The binder covers a strongly acidic surface on the PB1 domain of rice (Oryza sativa subsp. japonica) protein NLP3, where a carboxylate-rich loop and its flanking strands lie beside an acidic helix. The binder is an antibody Fv, numbered sequentially along each chain. Every structure and outcome here is a computed prediction, with no binding measurement behind it.

Target: TVTIKASFKEDIVRFRFPCSGSVTALKDEVAKRLRMDVGMFDIKYLDDDHEWVKLACNADLEECMEISGSHVIRLLVSDV

Starting design: VH: QVQLVQSGAEVKKPGASVKVSCKASGYTFTKSTIHWVRQAPGQGLEWMGRIYTLRGTTKYAPRLQDRVTMTRDTSTSTVYMELSSLRSEDTAVYYCARQLYGTDYYMDVWGQGTTVTVSS VL: DVVMTQSPLSLPVTLGQPASISCKSSQSLVDDKGDNWLNWFQQRPGQSPRRLIYKASNRASGVPDRFSGSGSGTDFTLKISRVEAEDVGVYYCMQNLKVPKTFGQGTRLEIK

On the target, D47, D48, D49, H50 and E51 run through the loop region, the helix presents A59, D60, E62, E63, E66 and I67, and H71 and R74 follow it. Each mutant is made from the incumbent, the best design so far, and is carried forward only if it displaces it.

## Mutant 1

Heavy-chain R55->K is predicted to be deleterious. In CDR-H2, both side chains lie against target A59 and E63 and form a salt bridge with D60, so the local contacts do not explain the loss. Elsewhere, light-chain K33 approaches target R74, a possible repulsion.

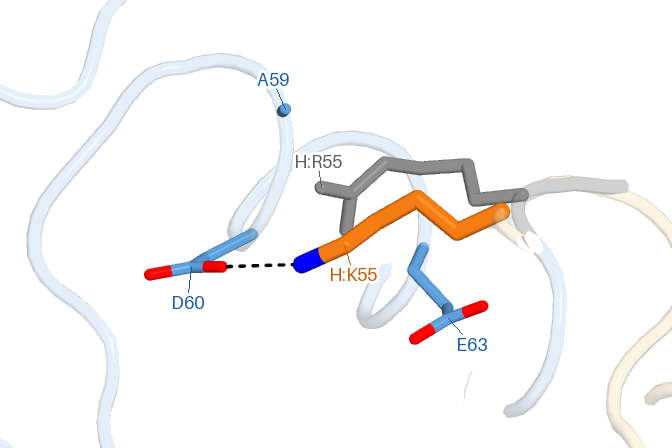
Heavy-chain R55->K, with the old side chain gray, the new one orange, and target A59, D60 and E63 blue. These views use one predicted model apiece and draw its polar contacts as dashes; the text counts only contacts that most of the models share.

## Mutant 2

Heavy-chain Y52->H gives slightly lower predicted affinity. This CDR-H2 tyrosine hydrogen-bonds to target D47 and D48. Histidine keeps the packing on D48, E63 and I67 but trades the D47 bond for one to E63. Heavy-chain Q99 also releases target D48, suggesting a looser hold on the loop.

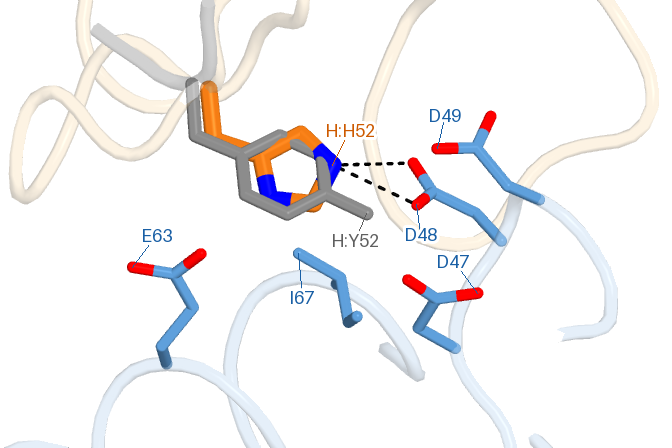
Heavy-chain Y52->H among target D47, D48, E63 and I67.

## Mutant 3

Heavy-chain T33->Q and T57->K with light-chain D32->N make a far poorer predicted binder. In the incumbent, these positions respectively graze target D48, hydrogen-bond to E63 and pair with R74. The mutant cannot be placed reliably, so its contacts offer no explanation.

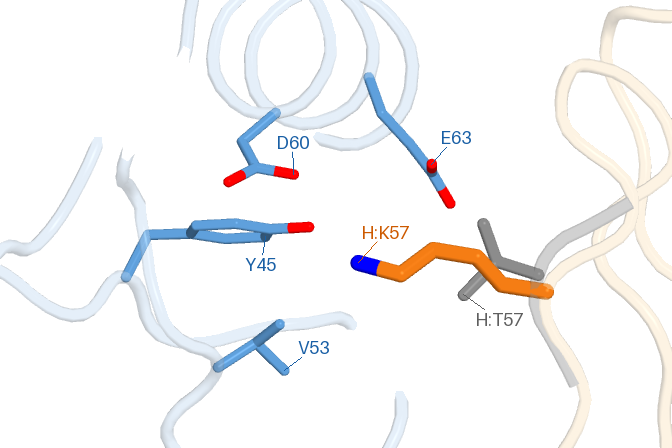
Heavy-chain T57->K with target Y45, V53, D60 and E63.

## Mutant 4

With heavy-chain Y52->R and D104->H plus light-chain K101->H, the modelled interface deteriorates. The arginine forms salt bridges with target D47, D48 and E63, but three others disappear: light-chain K101 to target D49, heavy-chain K31 to target E66, and heavy-chain R50 to target D47. These losses may outweigh the gain. Heavy-chain position 104 makes no lasting contact either way.

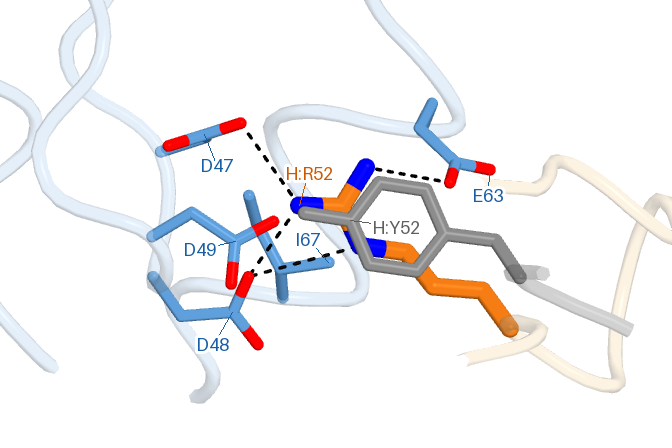
Heavy-chain Y52->R among target D47, D48, E63 and I67.

## Mutant 5

Heavy-chain K31->H and R55->F with light-chain L97->H have a strongly negative predicted effect. The original residues bridge to target E66 and D60 and rest against H50, respectively. Removing two positive charges facing an acidic helix is a plausible cause, but the new binding geometry is uncertain.

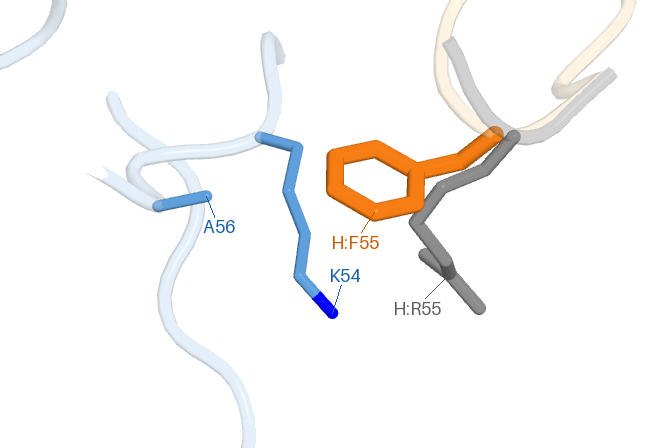
Heavy-chain R55->F near target K54 and A56, with the old binder laid onto the new pose.

## Mutant 6

Heavy-chain R50->H is predicted to be neutral. Salt bridges from CDR-H2 to target D47 and D49 give way to a hydrogen bond and packing with D49. Heavy-chain K59 picks up target D47, which may compensate.

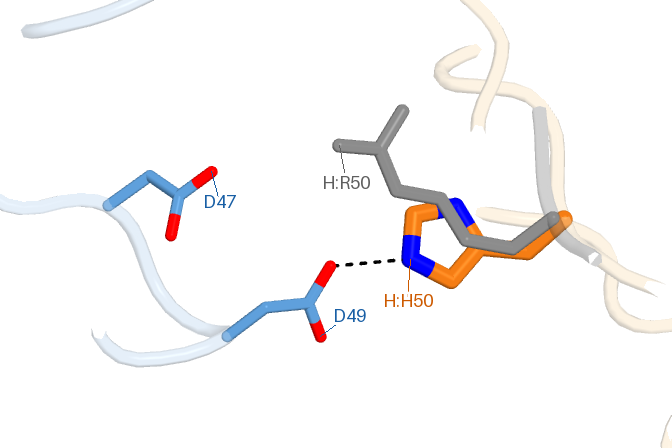
Heavy-chain R50->H beside target D47 and D49.

## Mutant 7

Predicted affinity is lower with heavy-chain K59->H. This CDR-H2 position still touches target E51 but loses its salt bridge. Histidine is mostly uncharged at neutral pH, so the result suggests that E51 favors a charged partner.

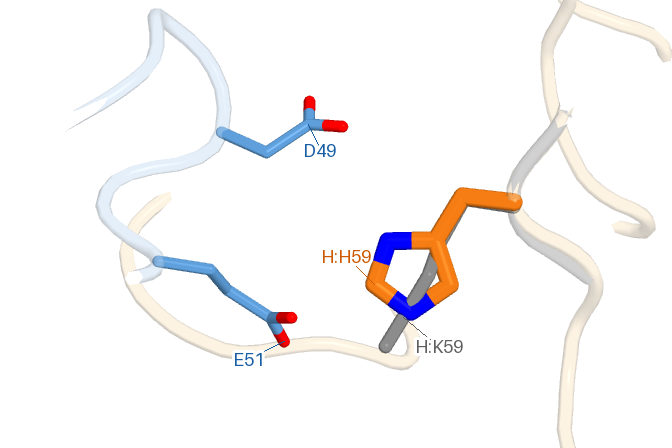
Heavy-chain K59->H beside target D49 and E51.

## Mutant 8

Heavy-chain T33->K leaves predicted affinity about the same. Where the CDR-H1 threonine hardly reaches target D48, lysine bridges to D48 and D49. However, heavy-chain Y52, L54 and T57 lose contacts with target D48, E66 and E63, respectively, perhaps cancelling the benefit.

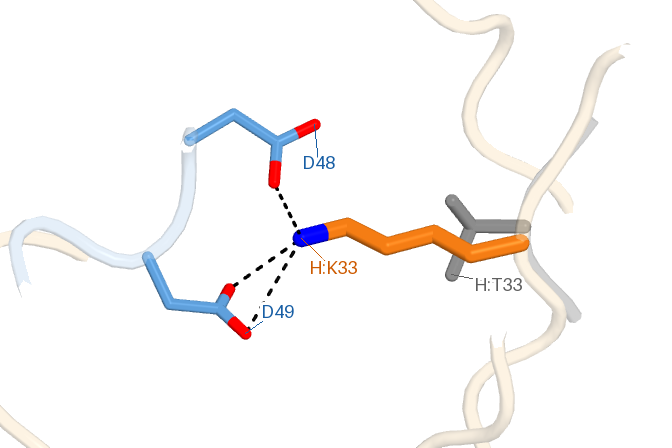
Heavy-chain T33->K beside target D48 and D49.

## Mutant 9

Heavy-chain Y52->R, Q99->R and G102->S are together predicted to be neutral. R52 bridges to target D47, D48, D49 and E63. In CDR-H3, S102 hydrogen-bonds to target I67, S68, G69 and H71, where glycine bonds only to I67, but R99 gives up glutamine's bond to target D48. Extra polar contacts need not pay, since they also displace bound water.

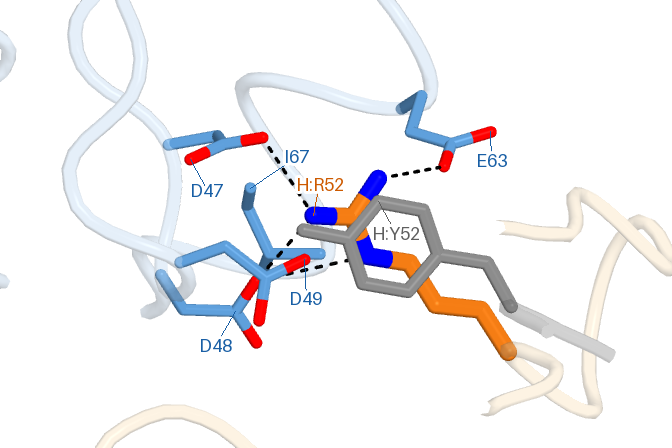
Heavy-chain Y52->R among target D47, D48, D49 and E63.

## Mutant 10

Heavy-chain L54->F is predicted to be beneficial, and this mutant becomes the incumbent. In CDR-H2, leucine touches only target E66, whereas phenylalanine spans E62, E63 and E66. Glutamates have nonpolar methylene groups, and covering these with a broad ring probably outweighs the hydrogen bonds lost at the side chain of target D48.

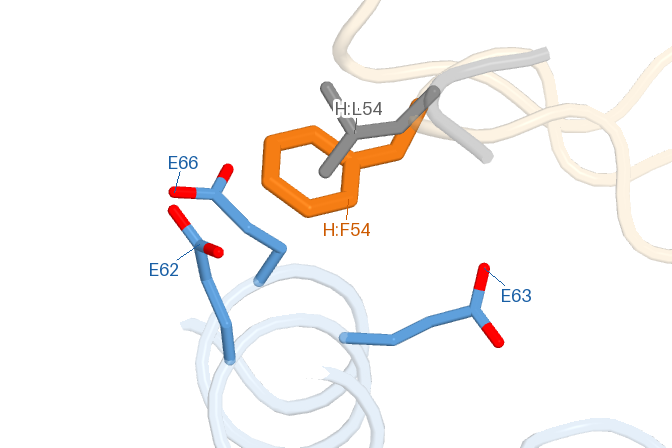
Heavy-chain L54->F against target E62, E63 and E66.

## Mutant 11

Heavy-chain Y52->R and Q99->K with light-chain V99->L give a better predicted binder, and all three are carried forward. Heavy-chain R52 replaces tyrosine's hydrogen bonds with salt bridges to target D47, D48 and D49, while still touching I67. Heavy-chain K99 turns a marginal contact with target D48 into a salt bridge. Light-chain L99, like valine, lies against target D49 and E51.

Concentrating positive charge on the aspartates probably helps, but no mutation is isolated here, and Y52->R brings no net gain in the settings of mutants 4 and 9.

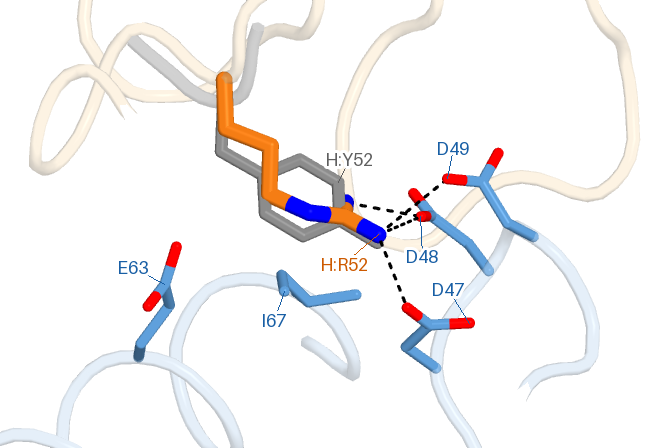
Heavy-chain Y52->R among target D47, D48, D49 and I67.

## Mutant 12

With heavy-chain R50->Y, R52->K and Y101->I, predicted affinity is far lower. The new tyrosine touches target D49 without a salt bridge. Lysine keeps all three aspartate bridges but loses arginine's packing on target D47 and I67, and the CDR-H3 isoleucine holds I67 but not E66. Heavy-chain F54, R55 and T57 also lose helix contacts, so the damage may be cumulative.

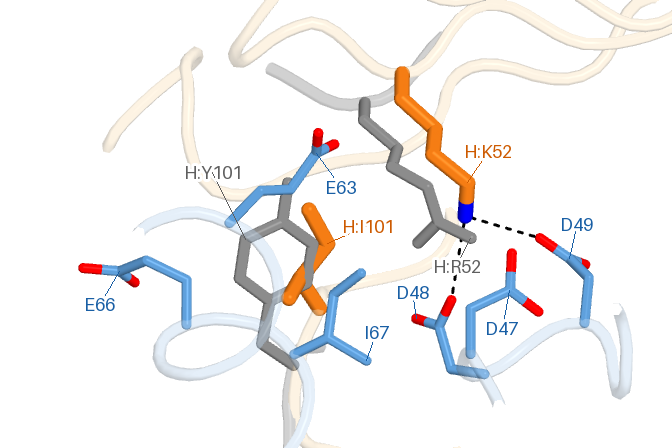
Heavy-chain R52->K and Y101->I with target D47, D48, D49, E66 and I67.

## Mutant 13

Heavy-chain R55->K with light-chain D32->E and K33->Q has little predicted effect. Heavy-chain K55 keeps target D60 but lets go of A59 and E63. In CDR-L1, E32 preserves the salt bridge to target R74, and Q33 settles against that arginine, which lysine only brushes. Removing a like charge there may offset a cost like that in mutant 1.

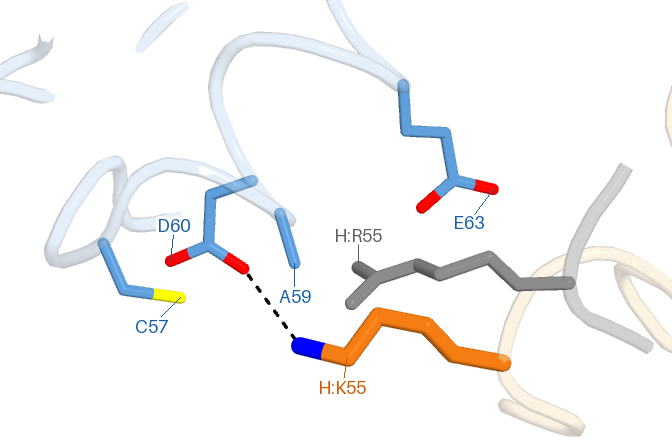
Heavy-chain R55->K near target A59, D60 and E63.

## Mutant 14

The modelled interface deteriorates sharply with heavy-chain R52->N. Salt bridges to target D47, D48 and D49 and packing on D47 and I67 shrink to a hydrogen bond with E63. This single mutation shows that the incumbent depends on the arginine, probably for both reach and charge.

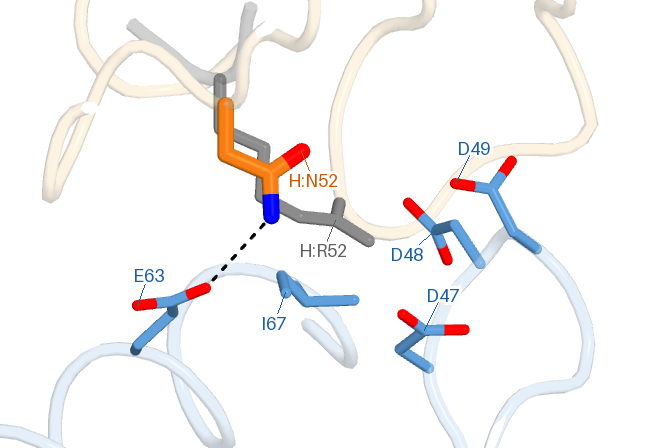
Heavy-chain R52->N among target D47, D48, D49 and E63.

## Mutant 15

Light-chain K101->H is predicted to be neutral. The CDR-L3 salt bridge to target D49 becomes a hydrogen bond. Heavy-chain R50 and R52 already pair with that aspartate, which may make another charge dispensable.

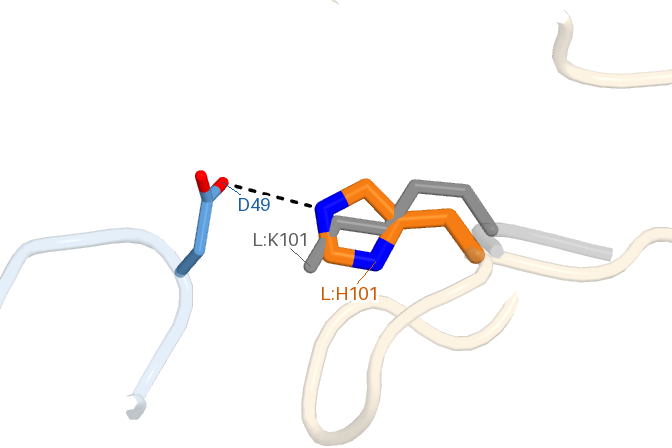
Light-chain K101->H beside target D49.

## Mutant 16

Heavy-chain Y106->H has a slightly positive predicted effect and is kept. The CDR-H3 tyrosine hydrogen-bonds to the backbone of target D48, which histidine scarcely reaches. Meanwhile heavy-chain R50 regains a salt bridge to target D47, lost in mutant 11, so the small benefit may be indirect.

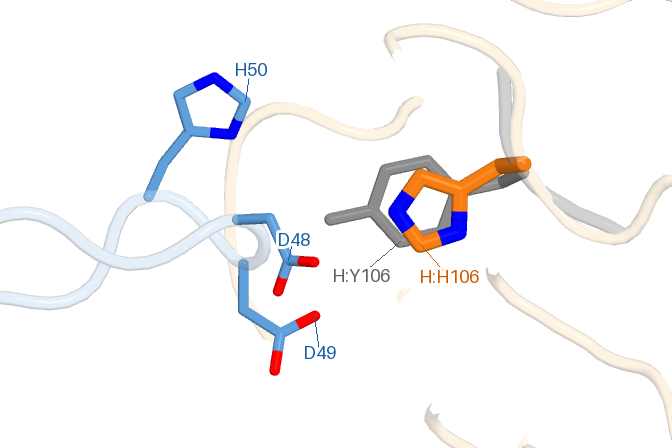
Heavy-chain Y106->H near target D48, D49 and H50.

## Mutant 17

Light-chain N96->L leaves predicted affinity essentially unchanged. Both residues hydrogen-bond to target H50 through the CDR-L3 backbone, which probably explains why this side-chain swap matters little.

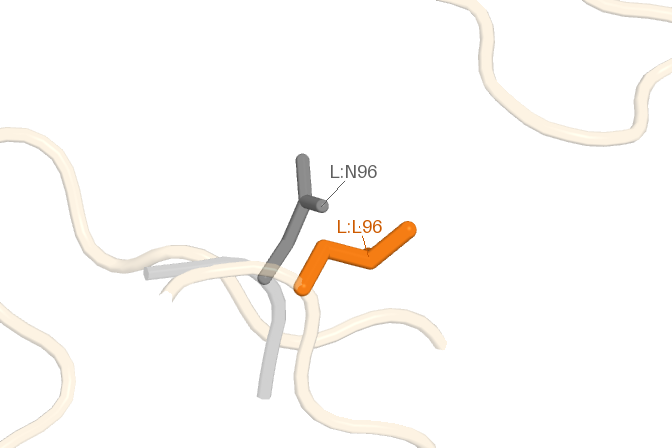
Light-chain N96->L, with no target residue close enough to be drawn.

## Mutant 18

Heavy-chain R52->Y and F54->H with light-chain D31->T yield a poorer predicted binder. Tyrosine offers hydrogen bonds and packing in place of the aspartate salt bridges, and histidine covers target E62 and E66 but not E63. The light-chain mutation removes only a glancing contact with target H50, so the heavy-chain pair is the likelier cause.

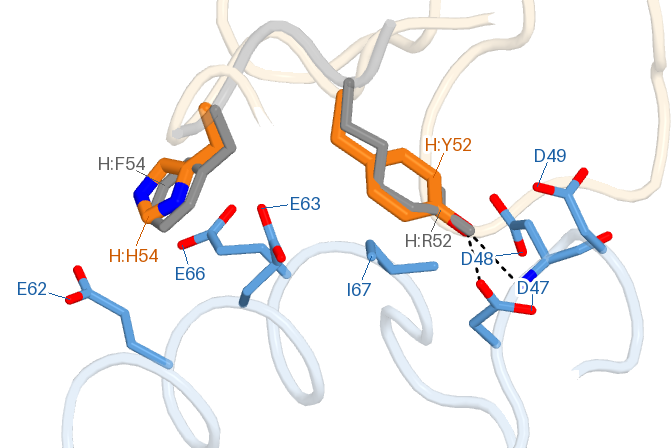
Heavy-chain R52->Y and F54->H with target D47, D48, D49, E62, E63 and E66.

## The resulting design

The best design is mutant 16, a far better predicted binder than the start, with a confidently modelled interface. It carries heavy-chain Y52->R, L54->F, Q99->K and Y106->H, and light-chain V99->L.

Final design: VH: QVQLVQSGAEVKKPGASVKVSCKASGYTFTKSTIHWVRQAPGQGLEWMGRIRTFRGTTKYAPRLQDRVTMTRDTSTSTVYMELSSLRSEDTAVYYCARKLYGTDYHMDVWGQGTTVTVSS VL: DVVMTQSPLSLPVTLGQPASISCKSSQSLVDDKGDNWLNWFQQRPGQSPRRLIYKASNRASGVPDRFSGSGSGTDFTLKISRVEAEDVGVYYCMQNLKLPKTFGQGTRLEIK

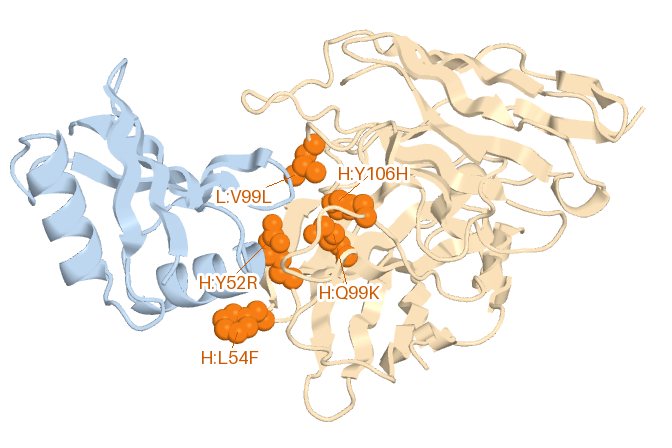
The whole complex, with the target pale blue, the binder pale orange and side chains that differ from the start as orange spheres.

The predictions favor long, positive side chains facing the target's acidic loop. Heavy-chain R52 is central against target D47, D48 and D49, supported by heavy-chain R50 and K99, while heavy-chain K59 pairs with target E51. Along the helix they favor broad packing together with charge: phenylalanine at heavy-chain 54 and arginine at 55, accompanied by heavy-chain Y101 and K31, neither of which is tested alone. Light-chain W37 and L97 cover target H50, and an acidic residue at light-chain 32 meets target R74.

The predictions argue against a short neutral residue at heavy-chain 52, histidine at heavy-chain 59, and combinations that strip charge or packing from the residues facing the helix. Histidine is tolerated singly at heavy-chain 50 or light-chain 101, where neighbors share the same aspartate. Added positive charge appears most useful when the surrounding contacts survive it.